# Tuning an antibody against an HTH HARE-type domain protein

The surface this antibody covers is mostly helical, with aromatic and aliphatic side chains bordered by charged residues and loops. It belongs to an HTH HARE-type domain-containing protein from Actinomycetes.

Target: MPMPPPKASTEGPRDRQVFHEMGQIVRALEARGPQPVDELRSLVGADFWEGDRFESALAFAIADGLVHRGPGGVISPSG

Starting antibody Fv: VH: EVQLVESGGGLVQPGRSLRLSCAASGFDFDYSKMNWVRQAPGKGLEWVSGIYSFGGITSYADSVQGRFTISRDNGKNSLYLQMNSLRAEDTALYFCAKSIIYFEERGALDVWGQGTMVTVSS VL: QSELTQPRSVSGSPGQSVTISCTGSSSILGAGSLVHWYQQHPGKAPKLLISGNSYRESGVPDRFSGSKSGNTASLTISGLQAEDEADYYCQSYVASNRKYVFGTGTDVTVL

This is the structural model for those sequences.
């Protein structure tokens, strides 16, 4: 299980990296359309990301309404 | 120091257009979610529009959808609001504001400008 | 309508406590939502006071506290002081449509 994110912080290097990773997820879905989570992970190259960073970035993208998780675990851009 | 400075307000007739600008400094504008919020004289705050730095993702209040267009130029650290088909009810002080999008503070607006006044009157 | 309802005004004497409610539908204030509070003095921009339901922003006195239960958030000012006389707004973010929703605003008067 990924650890929950730390208590909220102002802007810093970690915040910029999370922002960048969220952008990669959104751009991949804009280019390729809805994807199962495992395919999306592969598309953004997340096998080379540290630990649970993909899961965290995806969780924030969902929480912000940028993408959504649908049936079967398919991730879609939000319209 | 983190700063947002709005400009471009003024007096304009109904049906006309106006473009607001917001100059940002003191934070990494390229990694931001930015908003316009307005306040009619003597009234409360009303969110108008928001934009991410990535993906061209925007959102609008129902009251301005189709009439207003939010945009940004990351190279100039600037946020814009193109306001078309202006109505008397668009009269307000327009603020530029930065979102927090991570962790427990997500969804808050932590940095505000001082606003630029738009008056739509015959 | 998507709205967060606040009392129009509250008042208190110096040293007393006042509480401002913020009520909305479950689509705005339901489980997992976060409520933020702003203070606005006349002629000034709003200032973020409380974020994430209960976290005071840097420099905000500890007499300001926030909480959320059910579809109601509350801001409490304990030990009311003259400089607390201002307008106060709650606000939430609705992820399903990416819209920000402000409360109707509360005028706090120090007697």

Every structure and outcome here comes from computer prediction, with nothing measured in a lab. Each trial alters the best design so far, called the reference. Numbering runs sequentially along each chain. Antibody residues are marked heavy-chain or light-chain, and unmarked residues belong to the target.

## Light-chain R98N

Q: This arginine hydrogen-bonds to the backbone of target G65. Does asparagine reduce affinity?

A: Yes, predicted affinity falls sharply. No reliable pose emerges, but asparagine may be too short to reach that backbone.

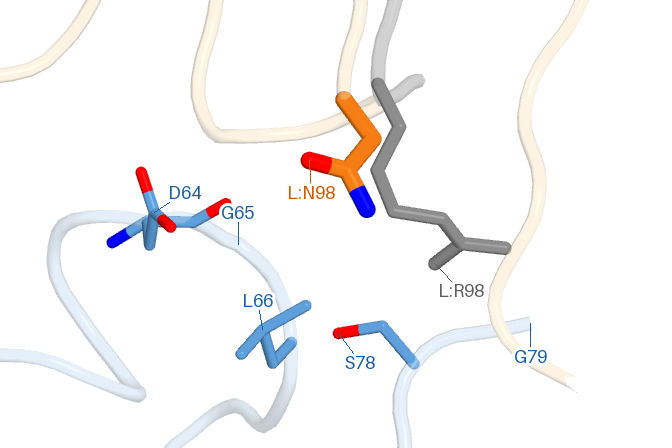
Light-chain R98N near D64, G65 and S78, with the old side chain gray, the new one orange and target residues blue. Dashes in these pictures mark polar contacts in a single prediction; the text goes by what most predictions agree on, which may be fewer bonds.

## Heavy-chain Y52G

Q: The tyrosine hydrogen-bonds to target D64 and rests against L66. Which way does affinity move with glycine?

A: Steeply downward in the prediction, leaving the binding pose uncertain. Losing both ring and hydroxyl probably removes an anchor.

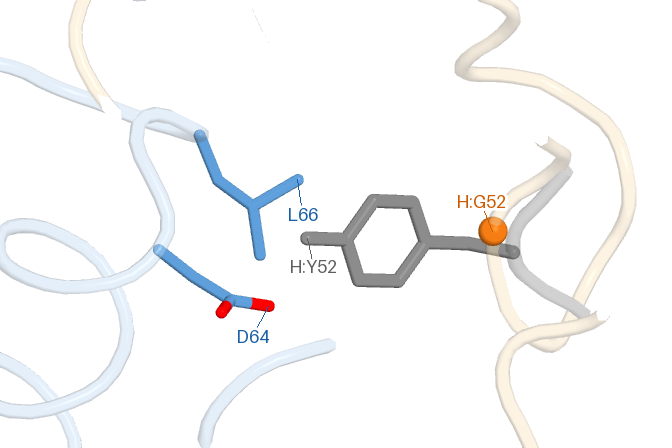
Heavy-chain Y52G, overlaid on the reference pose beside D64 and L66.

## Heavy-chain Y102W

Q: This tyrosine lies against target D15. What does tryptophan do to binding?

A: Predicted binding is about unchanged, so the reference stays. The larger ring reaches P5, R14, D15, V18 and F60, but the extra contact brings no evident benefit.

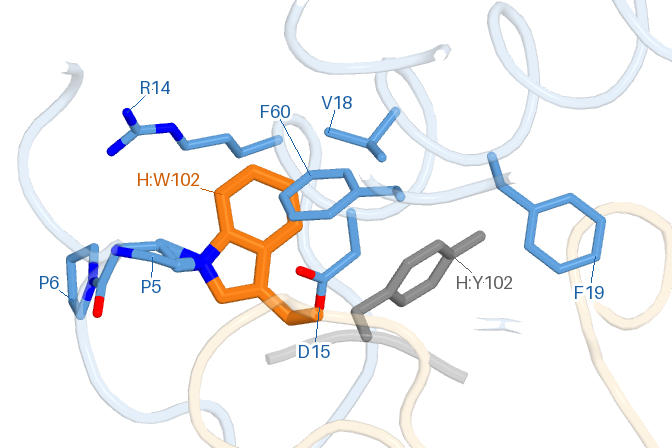
Heavy-chain Y102W among P5, R14, D15, V18 and F60.

## Heavy-chain G55A and I101M

Q: The glycine grazes target E30, and the isoleucine presses on F19. Are alanine and methionine predicted to improve on the reference?

A: Yes, and both are carried forward. Alanine brushes V26 and E30, while methionine contacts F19, M22 and F60. Its flexibility may suit that hydrophobic patch, though neither change is tested alone.

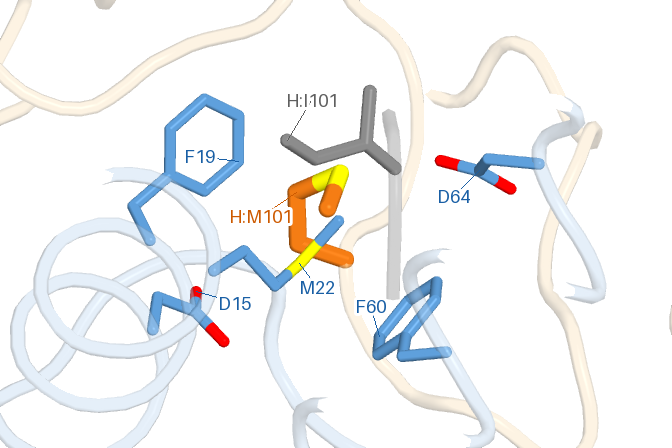
Heavy-chain I101M near F19, M22 and F60.

## Heavy-chain F103W

Q: The phenylalanine sits on target A59, F60 and A63. Would tryptophan count as an affinity-maturing change?

A: Yes, predicted affinity rises, and tryptophan joins the reference. It touches the same residues, so its broader ring probably covers this nonpolar surface more fully.

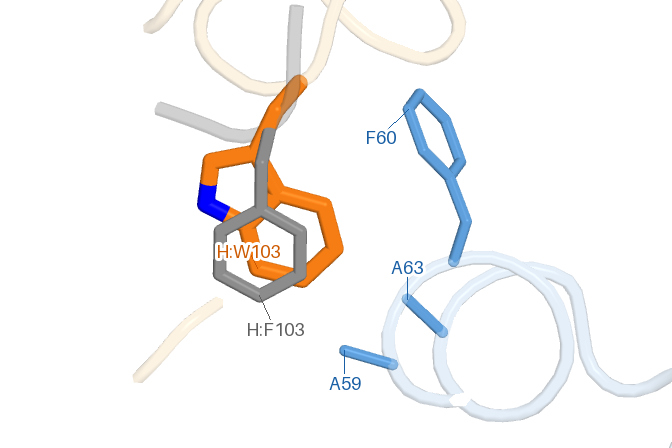
Heavy-chain F103W beside A59, F60 and A63.

## Heavy-chain S32G

Q: This serine only brushes target F19. Does glycine reduce affinity?

A: No, predicted affinity seems steady, and the reference stands. Glycine also skims F19, suggesting that the serine side chain contributes little.

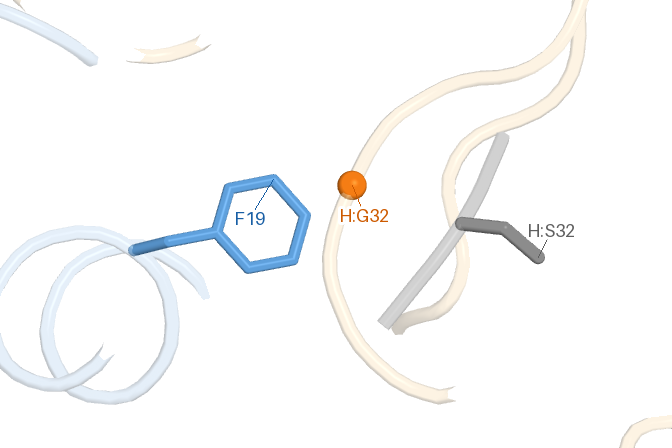
Heavy-chain S32G near F19.

## Heavy-chain R106E

Q: The arginine leans on target F60 and A63. Where does glutamate take affinity?

A: Far downward in the prediction, with no dependable pose. A negative charge may be unwelcome so near the target's D64.

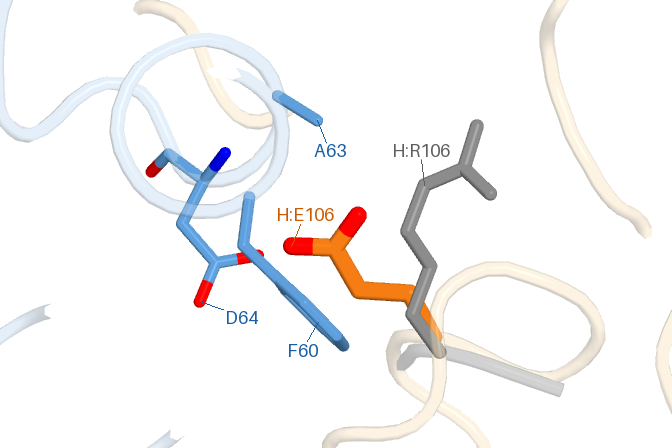
Heavy-chain R106E, overlaid on the reference pose by F60, A63 and D64.

## Heavy-chain Y102S

Q: In the current reference, this tyrosine only grazes target R14 and F60. What consequence does serine have?

A: Predicted binding becomes stronger, making this the new reference. Serine lightly touches E11, D15 and F60, while heavy-chain D28 loses a salt bridge to R16. The contacts do not explain the gain.

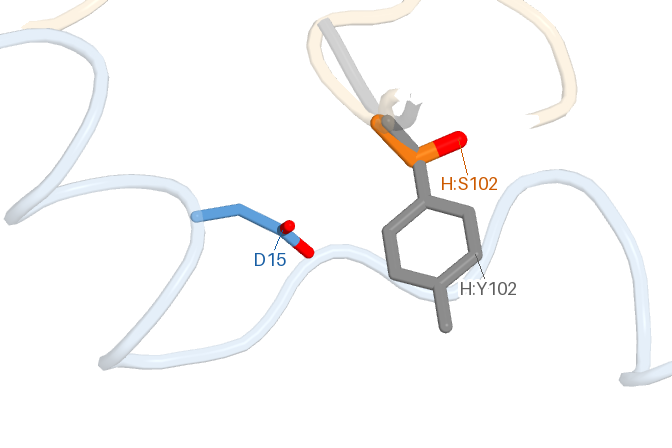
Heavy-chain Y102S near D15, with the earlier binder overlaid on the new pose.

## Heavy-chain Y31E

Q: The tyrosine lies across target R16, F19 and H20. Is glutamate predicted to be an improvement?

A: No, a step backward. Glutamate hardly reaches those residues, and heavy-chain D28 loses its contact with R16. The ring's packing seems more useful than a negative charge near that arginine.

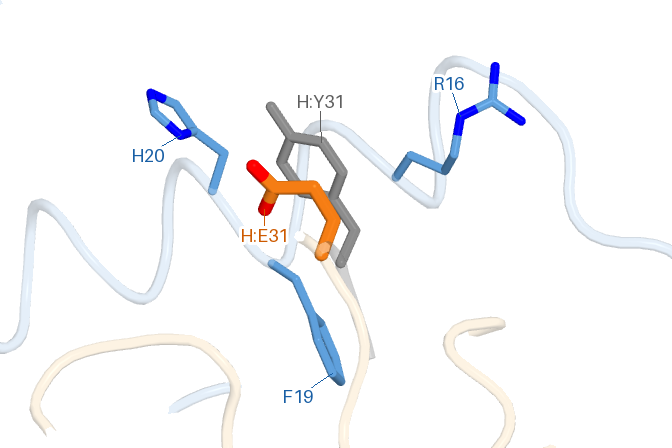
Heavy-chain Y31E beside R16, F19 and H20.

## Heavy-chain Y52I and E105D

Q: The tyrosine contacts target F19 and L66 and hydrogen-bonds to D64, while the glutamate skims K7 and S9. Would isoleucine and aspartate mature affinity?

A: No, predicted affinity erodes badly, and the pose is unresolved. Losing the tyrosine is a plausible cause, given the earlier glycine result, but aspartate may contribute.

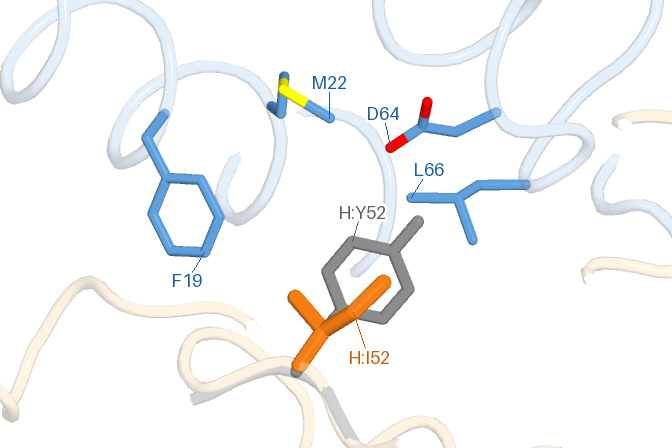
Heavy-chain Y52I, overlaid on the reference pose near F19, D64 and L66.

## Heavy-chain M101L and S102F

Q: The methionine now touches target E11 and F19, with its backbone hydrogen-bonded to E11. The serine brushes E11, D15 and F60. Do leucine and phenylalanine reduce affinity?

A: Yes, predicted affinity drops greatly. Leucine keeps only F19, phenylalanine contacts D15, V18, F19, M22 and F60, and heavy-chain K98 loses its salt bridge to E11. Together the changes may pull the loop away from E11.

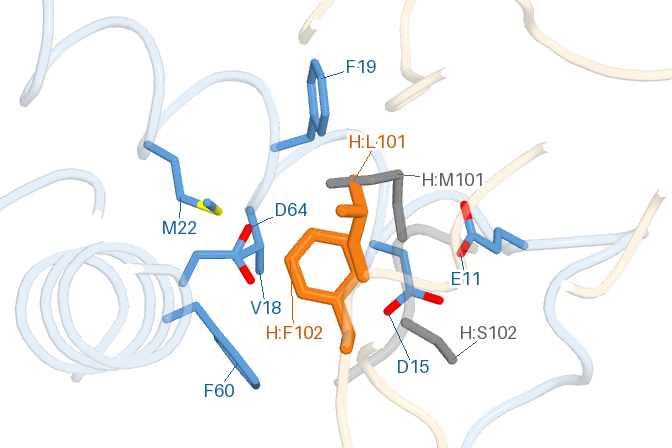
Heavy-chain M101L and S102F among E11, D15, F19, M22 and F60.

## Heavy-chain R106Y

Q: The arginine now rests on target F60. Which way does affinity move with tyrosine?

A: Sharply downward in the prediction, although tyrosine contacts F60 and A63 and hydrogen-bonds to the A63 backbone. Those contacts do not explain the loss. Since glutamate also fares badly, the positive charge may matter.

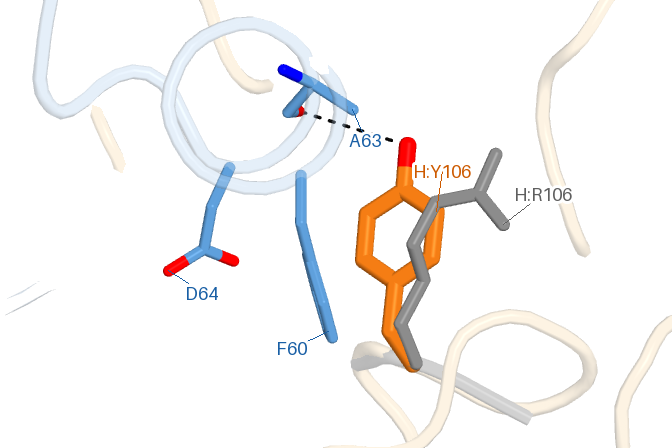
Heavy-chain R106Y beside F60, A63 and D64.

## Heavy-chain M101V and light-chain A95S

Q: The methionine engages target E11 and F19, and the alanine skims I62 through G65. How do valine and serine affect binding?

A: Predicted binding holds about level, and neither is kept. Valine retains the methionine's partners and adds D15, while serine stays peripheral. Preserving the backbone hydrogen bond to E11 may help make the pair tolerable.

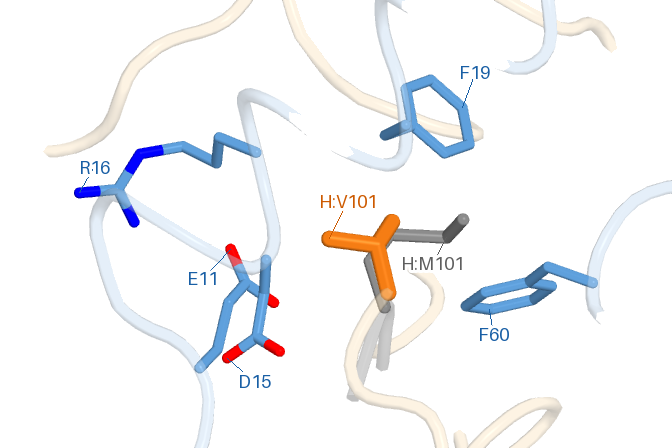
Heavy-chain M101V near E11, D15 and F19.

## Heavy-chain K98H

Q: The lysine forms a salt bridge with target E11. Is histidine predicted to beat the reference?

A: No, it falls behind. Histidine makes no lasting target contact, probably because it is shorter and mostly uncharged.

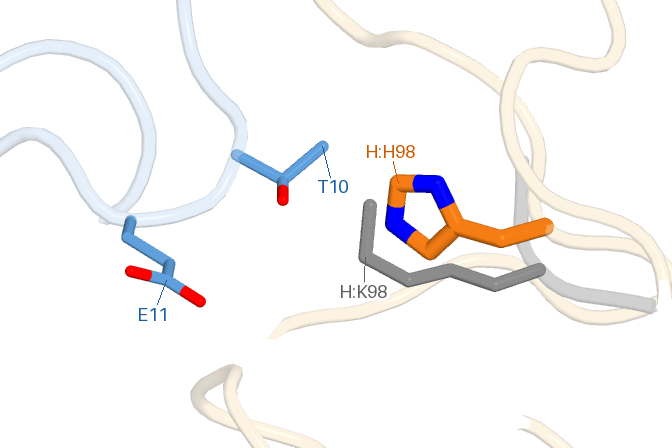
Heavy-chain K98H near T10 and E11.

## Heavy-chain M101R and light-chain Y93H

Q: The methionine contacts target E11 and F19, and the tyrosine hydrogen-bonds to the D64 backbone. Would arginine and histidine mature affinity?

A: No, predicted affinity erodes severely. Arginine adds an E11 salt bridge and touches R16, but heavy-chain Y31 loses R16 and F19. Histidine meets D64 without the hydrogen bond. Either change could be responsible.

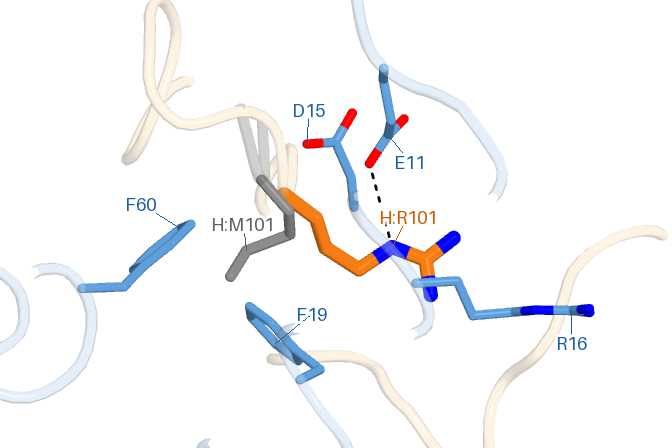
Heavy-chain M101R among E11, R16 and F19.

## Light-chain E57P

Q: This glutamate just reaches target S9. Does proline reduce affinity?

A: No, predicted affinity seems steady, and the reference remains. Proline has no consistent target contact, so this edge position probably matters little.

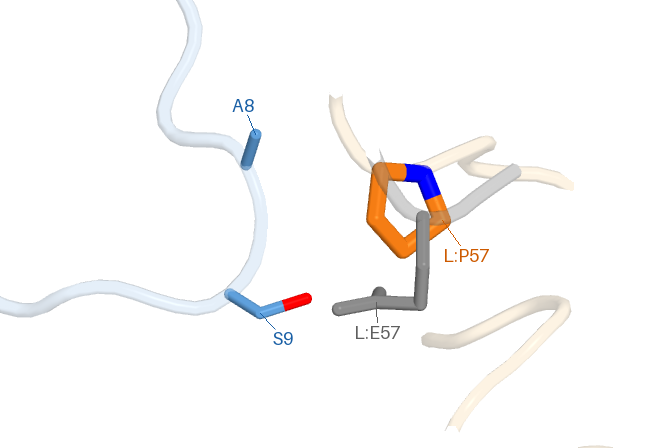
Light-chain E57P near A8 and S9.

## Light-chain R56L

Q: This arginine has no stable contact with the target. Where does affinity go with leucine?

A: It stays roughly put in the prediction, so leucine is not kept. New hydrogen bonds join its backbone to those of P6 and A8, but this end of the target may be too flexible to offer much grip.

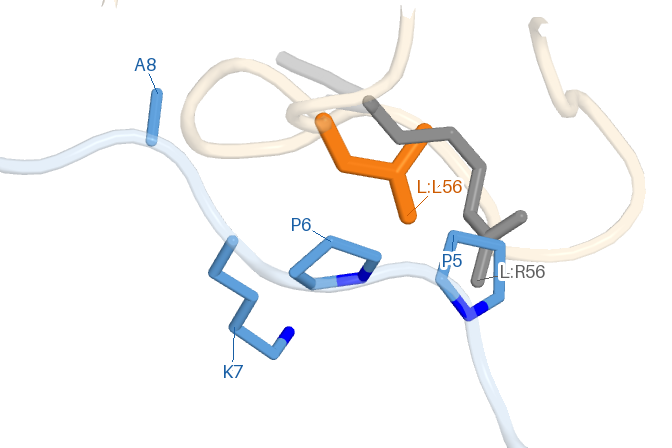
Light-chain R56L beside P5, P6, K7 and A8.

## What this target wants from a binder

The best design carries heavy-chain G55A, I101M, Y102S and F103W. It is predicted to bind far better than the starting antibody, with a confidently modelled interface.

Final design: VH: EVQLVESGGGLVQPGRSLRLSCAASGFDFDYSKMNWVRQAPGKGLEWVSGIYSFAGITSYADSVQGRFTISRDNGKNSLYLQMNSLRAEDTALYFCAKSIMSWEERGALDVWGQGTMVTVSS VL: QSELTQPRSVSGSPGQSVTISCTGSSSILGAGSLVHWYQQHPGKAPKLLISGNSYRESGVPDRFSGSKSGNTASLTISGLQAEDEADYYCQSYVASNRKYVFGTGTDVTVL

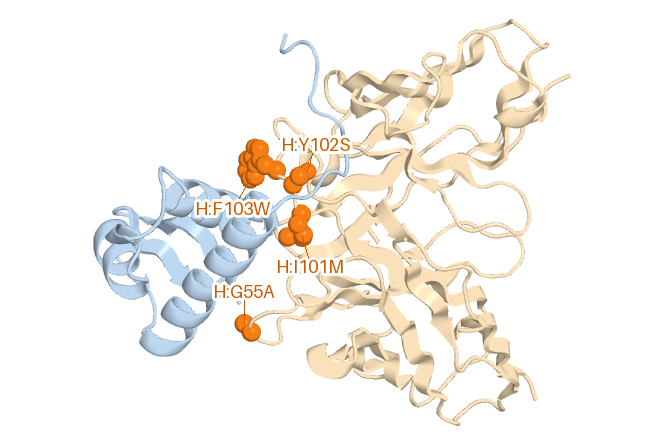
The final complex, with the target pale blue, the binder pale orange and side chains that differ from the start as orange spheres.

The predictions favor aromatic rings over the target's helices: tyrosine at heavy-chain 31 against R16, F19 and H20, and tryptophan at heavy-chain 103 over A59, F60 and A63. Heavy-chain F54 also covers F19 and M22, though no trial tests it. Methionine at heavy-chain 101 and a small serine at heavy-chain 102 are a favored combination.

Polar anchors appear just as important. The predictions favor tyrosines at heavy-chain 52 and light-chain 93 to hydrogen-bond with D64, arginine at light-chain 98 to reach the G65 backbone, lysine at heavy-chain 98 to pair with E11, and arginine at heavy-chain 106 beside F60.

They argue against shortening these anchors, removing their positive charges, or trading the E11 interactions for more packing. On this surface, touching more residues does not reliably improve predicted binding.